Substitutions in a minibinder against an actinomycete toxin

The starting design is a helical minibinder of 71 residues that rests its N-terminal loop and first helix against a toxin from Actinomycetes. All structures and effects on binding here are computed estimates, untested by experiment.

The target: MDRIEREILIEAPIARVWTLVTRPGWWIGDGDPSVHTFTEKDGHVVVHDPKYGDFPIHPAGSDEPRYVAYRSPWAGASTLVEFFLSESGAGTLLRVVESGFDSLELSDTERGEAVDGNTKGWEAQMAHAKRLTE

The starting design: MIYSFKMQALNVLLNEASSPEQKEYVREIVEAIPDDAPFDKELLSEIVEQVRKNPEALREYAEEAKAAARR

Predicted structure:
């Protein structure tokens, strides 16, 4: 199974990082999730970003304050986005795992491009998470 | 932003395709999008709106995309 894994040390208490990562679709956009608006649907939330549009986000489980997950729909399937939090001294180690790319209705080339692009995207969004919480 | 415009276009437009033939049209449209194209949510919204009004629009967009790519 193809997966993306990224990790960043955030110099902030775990509760502060938890507040960010429990915001559905916080990683969408350019690092300011306060611009988002939400429409509740049966079983999920549609996250609206004024620049990028609408993103259906499905909660996929949580264990506060250590874990929260979402499914991010793709046509005919979804990827699983998991956030793991642990204390590291006075700070927080935040880890993201995105998985399930093999289930998508994509060619091998398209899947490789999605994995590569989302890997770079997660690097940027994890840096945003650090900036937003410190 | 996590998604490139090309990948988001593929994802959004595949949701509007109800048959294998329409999915092929979507792939033809997306193939014409440059990898570094700036994000254009209004274009995607317009295509979705037109396809919902008339499913034949996917074929027309695909033909336009292929014509633009082949000189």
């Amino acid at each position: 199974m193809d997966r993306i894994e990224r990790e960043i040390l955030i110099e902030a208490p775990i509760a502060r990082v938890w507040t960010l990562v429990t915001r559905p679709g916080w990683w969408i956009g350019d690092g300011d999730p306060s611009v988002h608006t939400f429409t509740e649907k049966d079983g999920h939330v549609v996250v609206h970003d004024p620049k990028y549009g609408d993103f259906p986000i499905h909660p996929a489980g949580s264990d506060e304050p250590r874990y929260v997950a979402y499914r991010s729909p793709w046509a005919g399937a979804s990827t699983l986005v998991e956030f793991f939090l642990s204390e590291s001294g006075a700070g927080t180690l935040l880890r993201v795992v995105e998985s399930g790319f093999d289930s998508l209705e994509l060619s091998d080339t398209e899947r490789g491009e999605a994995v590569d692009g989302n890997t770079k995207g997660w690097e940027a969004q994890m840096a945003h998470a650090k900036r937003l919480t410190e | 932003m996590i998604y490139s415009f090309k990948m988001q276009a593929l994802n959004v437009l595949l949701n509007e395709a109800s048959s294998p033939e329409q999915k092929e049209y979507v792939r033809e449209i997306v193939e014409a999008i440059p990898d570094d194209a700036p994000f254009d949510k209004e274009l995607l919204s317009e295509i979705v709106e037109q396809v919902r009004k008339n499913p034949e629009a996917l074929r027309e967009y695909a033909e336009e995309a292929k014509a633009a790519a082949r000189r």

The binder's Met1, Ile2 and Tyr3 settle among the target's aromatic residues Trp27, Tyr52, Phe55, Trp74 and Trp122. Its first helix runs past the target's Trp74 and Leu106, its second offers positive charges to the target's Glu105 and Glu110, and its Phe39 and Lys41 meet the target's Tyr52. Each mutant is made from, and compared with, the best design so far, called the template.

What happens if Pro20 goes to Ser, Lys41 to Glu and Glu64 to Arg? Only Lys41 has steady contacts, hydrogen bonding to the backbone of the target's Pro50 and lying against Lys51, Tyr52 and Gly53. The mutant ranks far worse and has no reliable pose. Glutamate cannot donate that hydrogen bond, though the other substitutions may also matter.

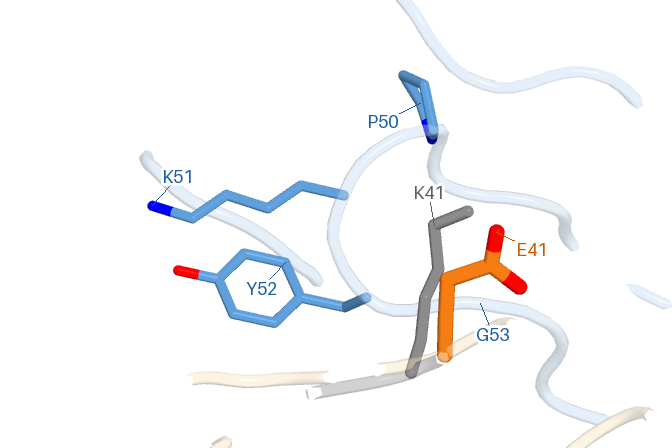
Lys41 to Glu near the target's Pro50, Lys51, Tyr52 and Gly53, with the old side chain gray, the new one orange and target residues blue. The close-ups each come from a single predicted structure, whose polar contacts are dashed; the text counts only contacts that most of the models share.

What about Gln8 to Leu, where the first helix leans on the target's Phe55? Predicted affinity is much lower, and the binder cannot be placed with confidence. Leucine might seem a natural partner for an aromatic ring, so hydrophobicity alone is evidently not enough here.

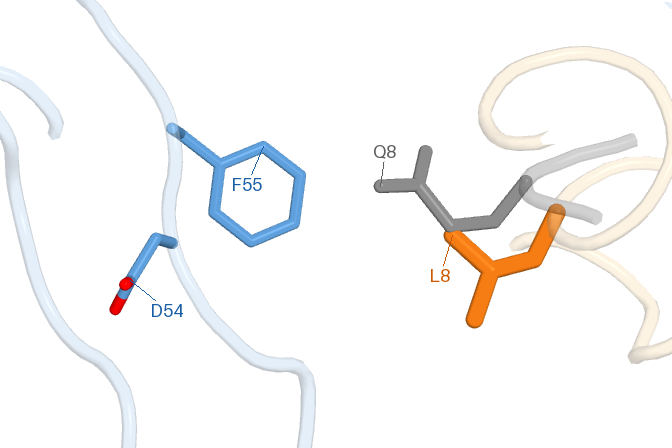
Gln8 to Leu beside the target's Asp54 and Phe55.

How does Asn11 to Val fare? This first-helix asparagine touches the target's Trp74 and hydrogen bonds to the backbone of Pro73 and Ala75. The mutant is predicted to bind better and becomes the template. Valine gives up those bonds but lies against the target's Trp74, Leu104 and Leu106, a nonpolar patch that probably suits it better. Elsewhere, the binder's Tyr3 trades the target's Phe55 for Trp27, and its Arg27 loses a hydrogen bond to the target's Glu105 backbone.

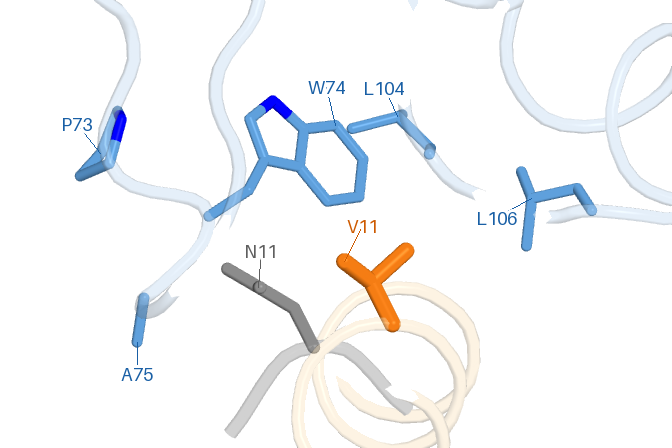
Asn11 to Val among the target's Pro73, Trp74, Ala75, Leu104 and Leu106.

What follows from Leu10 to Met, Arg27 to His and Phe39 to Leu? Leu10 touches the target's Leu106 and Glu110, Arg27 forms a salt bridge with Glu110, and Phe39 rests on Tyr52. The mutant underperforms badly in silico, with no dependable pose. Histidine, shorter and mostly neutral, probably cannot keep the bridge, but no substitution is isolated.

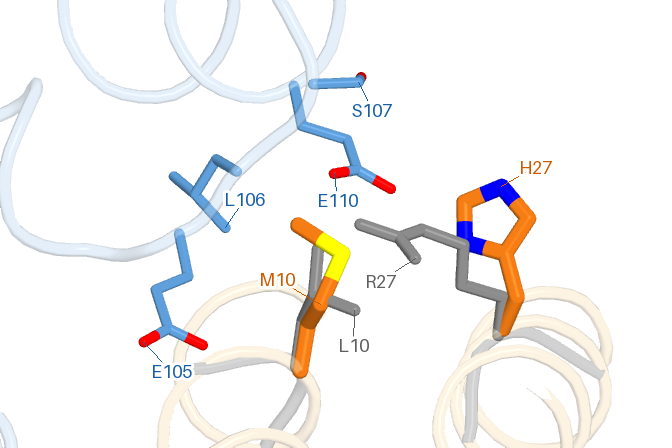
Arg27 to His and Leu10 to Met, overlaid on the template's pose, near the target's Glu105, Leu106 and Glu110.

And Met1 to His? The methionine nestles against the target's Ile28, Gly29, Tyr52 and Phe55, with a backbone hydrogen bond to Gly29. This substitution is predicted to destabilize the complex greatly. Histidine keeps most of those contacts and adds hydrogen bonds to the target's Gly29 and Asp30, but loses Ile28, while the binder's Tyr3 leaves the target's Trp27. The new polar bonds apparently cannot replace a flexible nonpolar chain reaching Ile28.

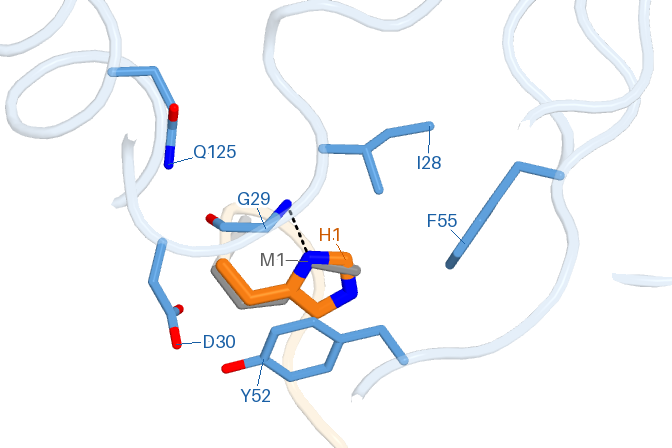
Met1 to His among the target's Ile28, Gly29, Asp30, Tyr52 and Phe55.

What do Gln8 to Gly, Leu10 to Tyr and Arg27 to Gln do together? In this template Gln8 hydrogen bonds to the target's Pro73 backbone, Leu10 meets Leu106 and Glu110, and Arg27 pairs with Glu110. The mutant ranks far worse, its placement uncertain. Glycine may loosen the helix, tyrosine may crowd its site, and glutamine lacks the charge for a salt bridge.

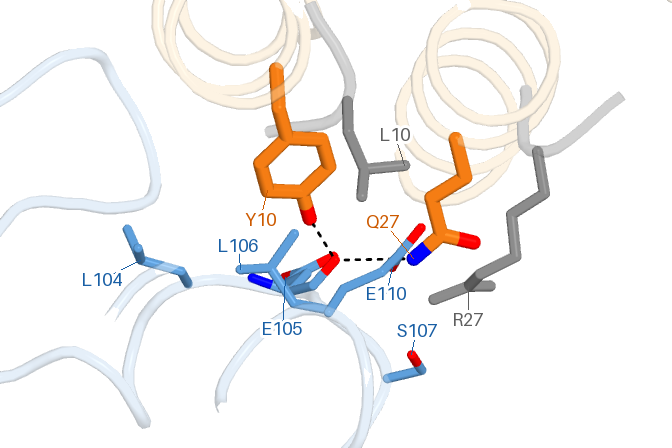
Leu10 to Tyr and Arg27 to Gln near the target's Leu104, Leu106 and Glu110.

How about Ile2 to Leu, Tyr3 to His and Phe39 to Asn? Ile2 sits among the target's Trp27, Asn118, Gly121, Trp122 and Gln125. Tyr3 hydrogen bonds to the target's Trp27 and Ser72 and touches Trp74, while Phe39 meets Tyr52. Predicted affinity is far lower, and no convincing pose emerges. Replacing two large rings and reshaping position 2 could each disturb the fit.

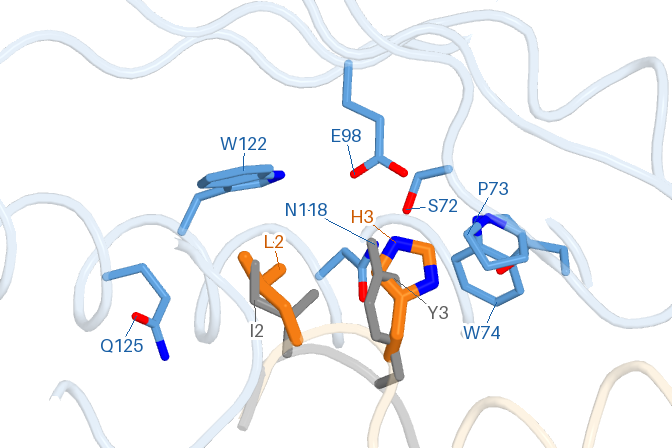
Ile2 to Leu and Tyr3 to His near the target's Ser72, Trp74, Asn118 and Trp122.

What does Arg27 to Ile do alone, at the salt bridge to the target's Glu110? The mutant is predicted to bind much worse and finds no settled position. Like histidine and glutamine, isoleucine lacks arginine's long, charged chain, which suggests that the bridge helps hold the second helix on the target.

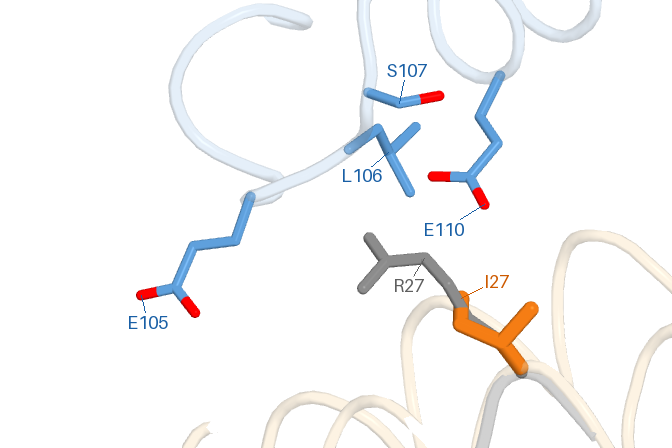
Arg27 to Ile, overlaid on the template's pose, near the target's Glu105 and Glu110.

Where do Asn15 to Gly, Lys23 to Arg and Phe39 to Lys lead? Asn15 touches the target's Gly76, Lys23 forms a salt bridge with Glu105, and Phe39 lies on Tyr52. The mutant underperforms by a wide margin in silico, without a trustworthy pose. Arginine preserves the charge, so the lost ring or the glycine in a helix seems the likelier cause, though neither is tested alone.

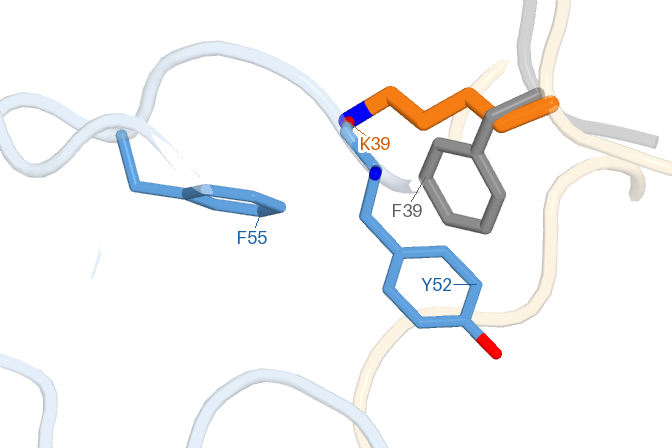
Phe39 to Lys beside the target's Tyr52 and Phe55.

What of Leu14 to His, at a first-helix residue that only grazes the target's Glu105 and Leu106? It ranks far worse, with no clear placement. Such faint contacts do not explain the result; perhaps the leucine supports the binder's own fold.

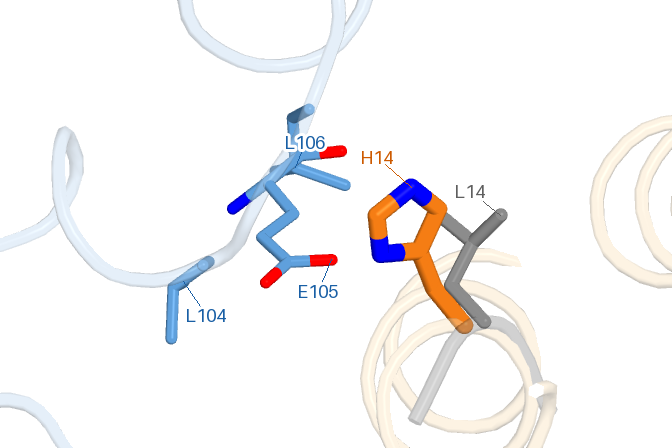
Leu14 to His, overlaid on the template's pose, near the target's Leu104, Glu105 and Leu106.

What happens with Ile2 to Asn, in the pocket lined by the target's Trp27 and Trp122? Predicted affinity is much lower, and the pose becomes unreliable. Asparagine is similar in size, so the likely cost is burying a polar amide against tryptophan rings.

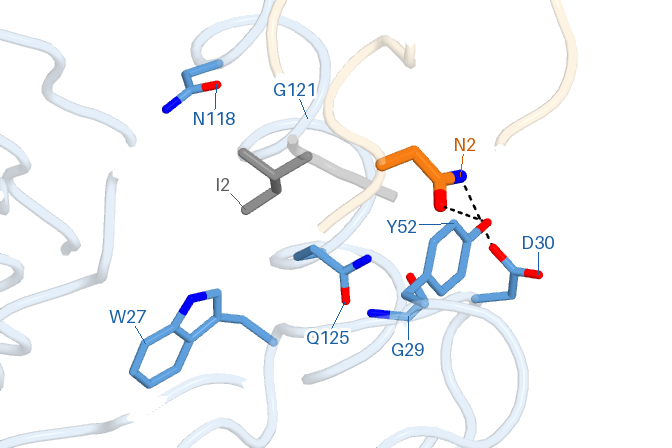
Ile2 to Asn near the target's Trp27, Asn118, Gly121 and Gln125.

And Met1 to Asn, Ile2 to Ser and Asn15 to Val? Met1 lies against the target's Ile28, Tyr52 and Phe55, Ile2 fills the tryptophan pocket, and Asn15 touches Gly76. The combination is predicted to destabilize the complex severely, leaving no credible pose. Making both N-terminal residues small and polar probably removes a hydrophobic anchor, while the valine's share is unknown.

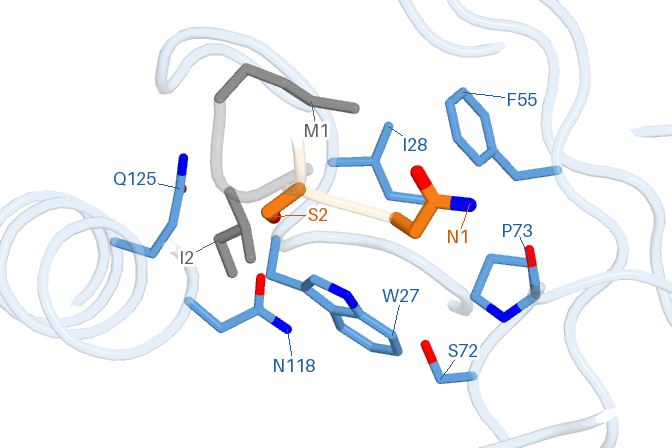
Met1 to Asn and Ile2 to Ser, overlaid on the template's pose, near the target's Trp27, Ile28 and Phe55.

What comes of Met7 to Asn, Gln8 to Tyr and Asn15 to Thr, all in the first helix? Met7 touches the target's Trp74 and Ala114, Gln8 bonds to the Pro73 backbone, and Asn15 meets Gly76. The mutant greatly outperforms the template in silico and takes its place. Asn7 hydrogen bonds to the target's Glu113 backbone and still touches Ala114, Tyr8 lies against Phe55 and Trp74, and Thr15 only brushes Ala75 and Gly76. The binder's Tyr3 regains the target's Phe55 and bonds to the Pro73 backbone instead of Trp27. Tyr8 may span the two aromatics as leucine could not, but the credit belongs to the set.

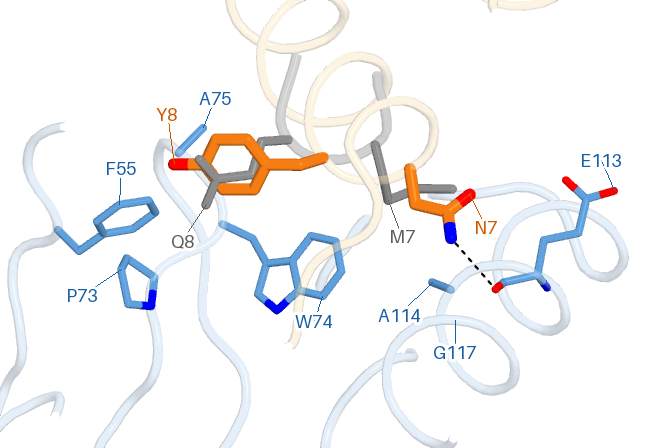
Met7 to Asn and Gln8 to Tyr near the target's Phe55, Trp74, Glu113 and Ala114.

How do Met1 to Ile, Asn7 to Phe and Lys41 to Ile fare? Met1 reaches the target's Ile28, Tyr52 and Phe55, while Asn7 and Lys41 hydrogen bond to the backbone of Glu113 and Pro50, respectively. The mutant is predicted to bind far worse. Phe7 finds the target's Trp74 and Leu104, and Ile41 still touches Tyr52, but both hydrogen bonds vanish, and Ile1, like histidine before it, misses Ile28. The added nonpolar contact apparently does not repay these losses.

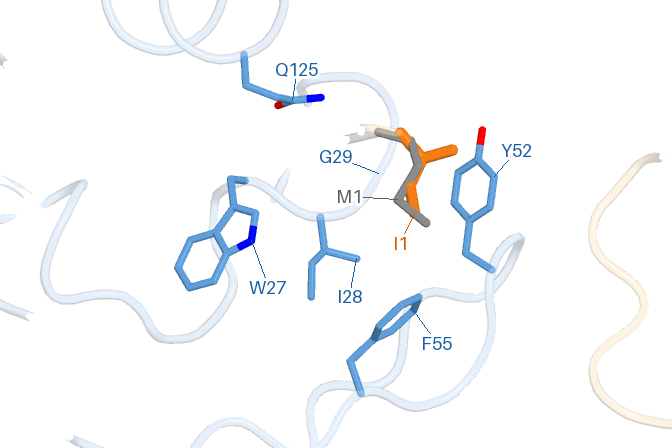
Met1 to Ile among the target's Ile28, Gly29, Tyr52 and Phe55.

What about Ile2 to Val, one carbon smaller, where isoleucine meets the target's Trp27, Gly121, Trp122 and Gln125? Predicted affinity is lower, though the drop is milder than with asparagine. Valine keeps the target's tryptophans and Gln125 but exchanges Gly121 for Asn118, and the binder's Tyr3 loses the target's Phe55 and Pro73 while bonding to Trp27. Valine probably has suitable chemistry but underfills the pocket.

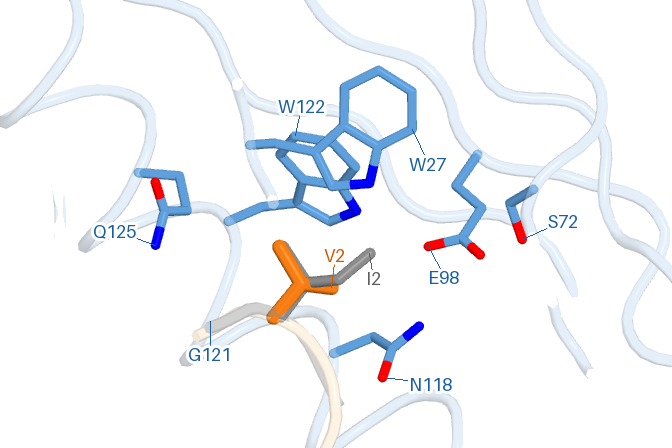
Ile2 to Val among the target's Trp27, Asn118, Gly121, Trp122 and Gln125.

What follows from Ile2 to Glu, Tyr8 to Val and Lys41 to Asn? Ile2 occupies the tryptophan pocket, Tyr8 spans the target's Phe55 and Trp74, and Lys41 bonds to the Pro50 backbone. The mutant ranks far worse and cannot be positioned reliably. A buried charge, a missing ring and a shortened hydrogen bond donor could all contribute.

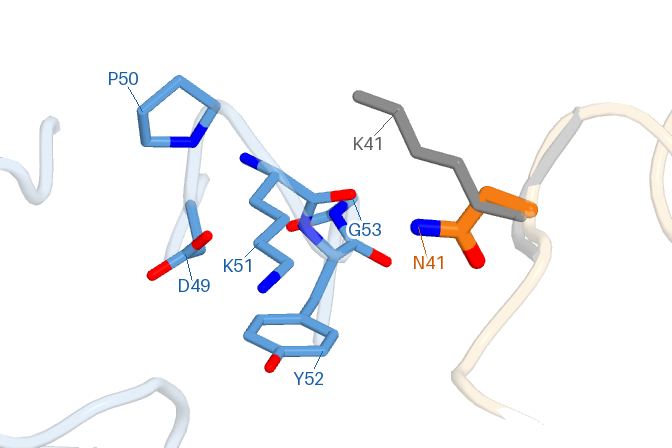
Lys41 to Asn, overlaid on the template's pose, near the target's Pro50, Lys51 and Tyr52.

The best design carries Met7 to Asn, Gln8 to Tyr, Asn11 to Val and Asn15 to Thr. It ranks far better than the start, with a confidently modeled interface.

Its sequence: MIYSFKNYALVVLLTEASSPEQKEYVREIVEAIPDDAPFDKELLSEIVEQVRKNPEALREYAEEAKAAARR

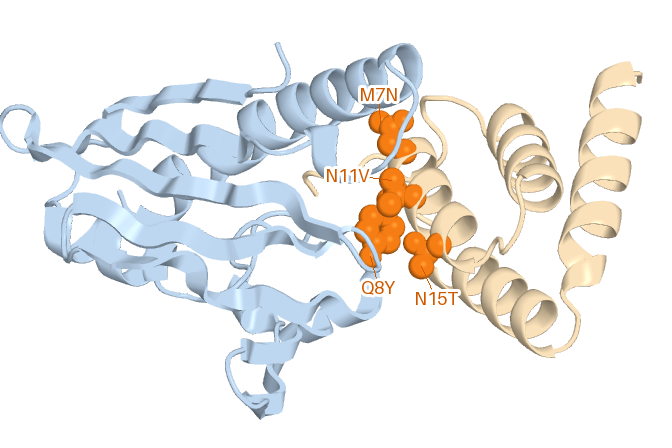
The final complex, with the target pale blue, the binder pale orange and side chains that differ from the start as orange spheres.

What does this target want from a binder? The predictions favor a nonpolar N-terminal anchor, with flexible Met1 reaching the target's Ile28 and Ile2 filling the pocket at Trp27 and Trp122. They favor valine at binder position 11 against the target's Trp74 and Leu106, and long, charged Arg27 opposite the target's Glu110.

With evidence only from combined substitutions, they also favor tyrosines at binder positions 3 and 8 against the target's Phe55 and Trp74, Leu10 by its Leu106, Phe39 on its Tyr52, and Asn7 and Lys41 as hydrogen bond donors to its backbone. They argue against polar or smaller residues at position 2, histidine at 1 or 14, leucine at 8, and giving up the charge at 27.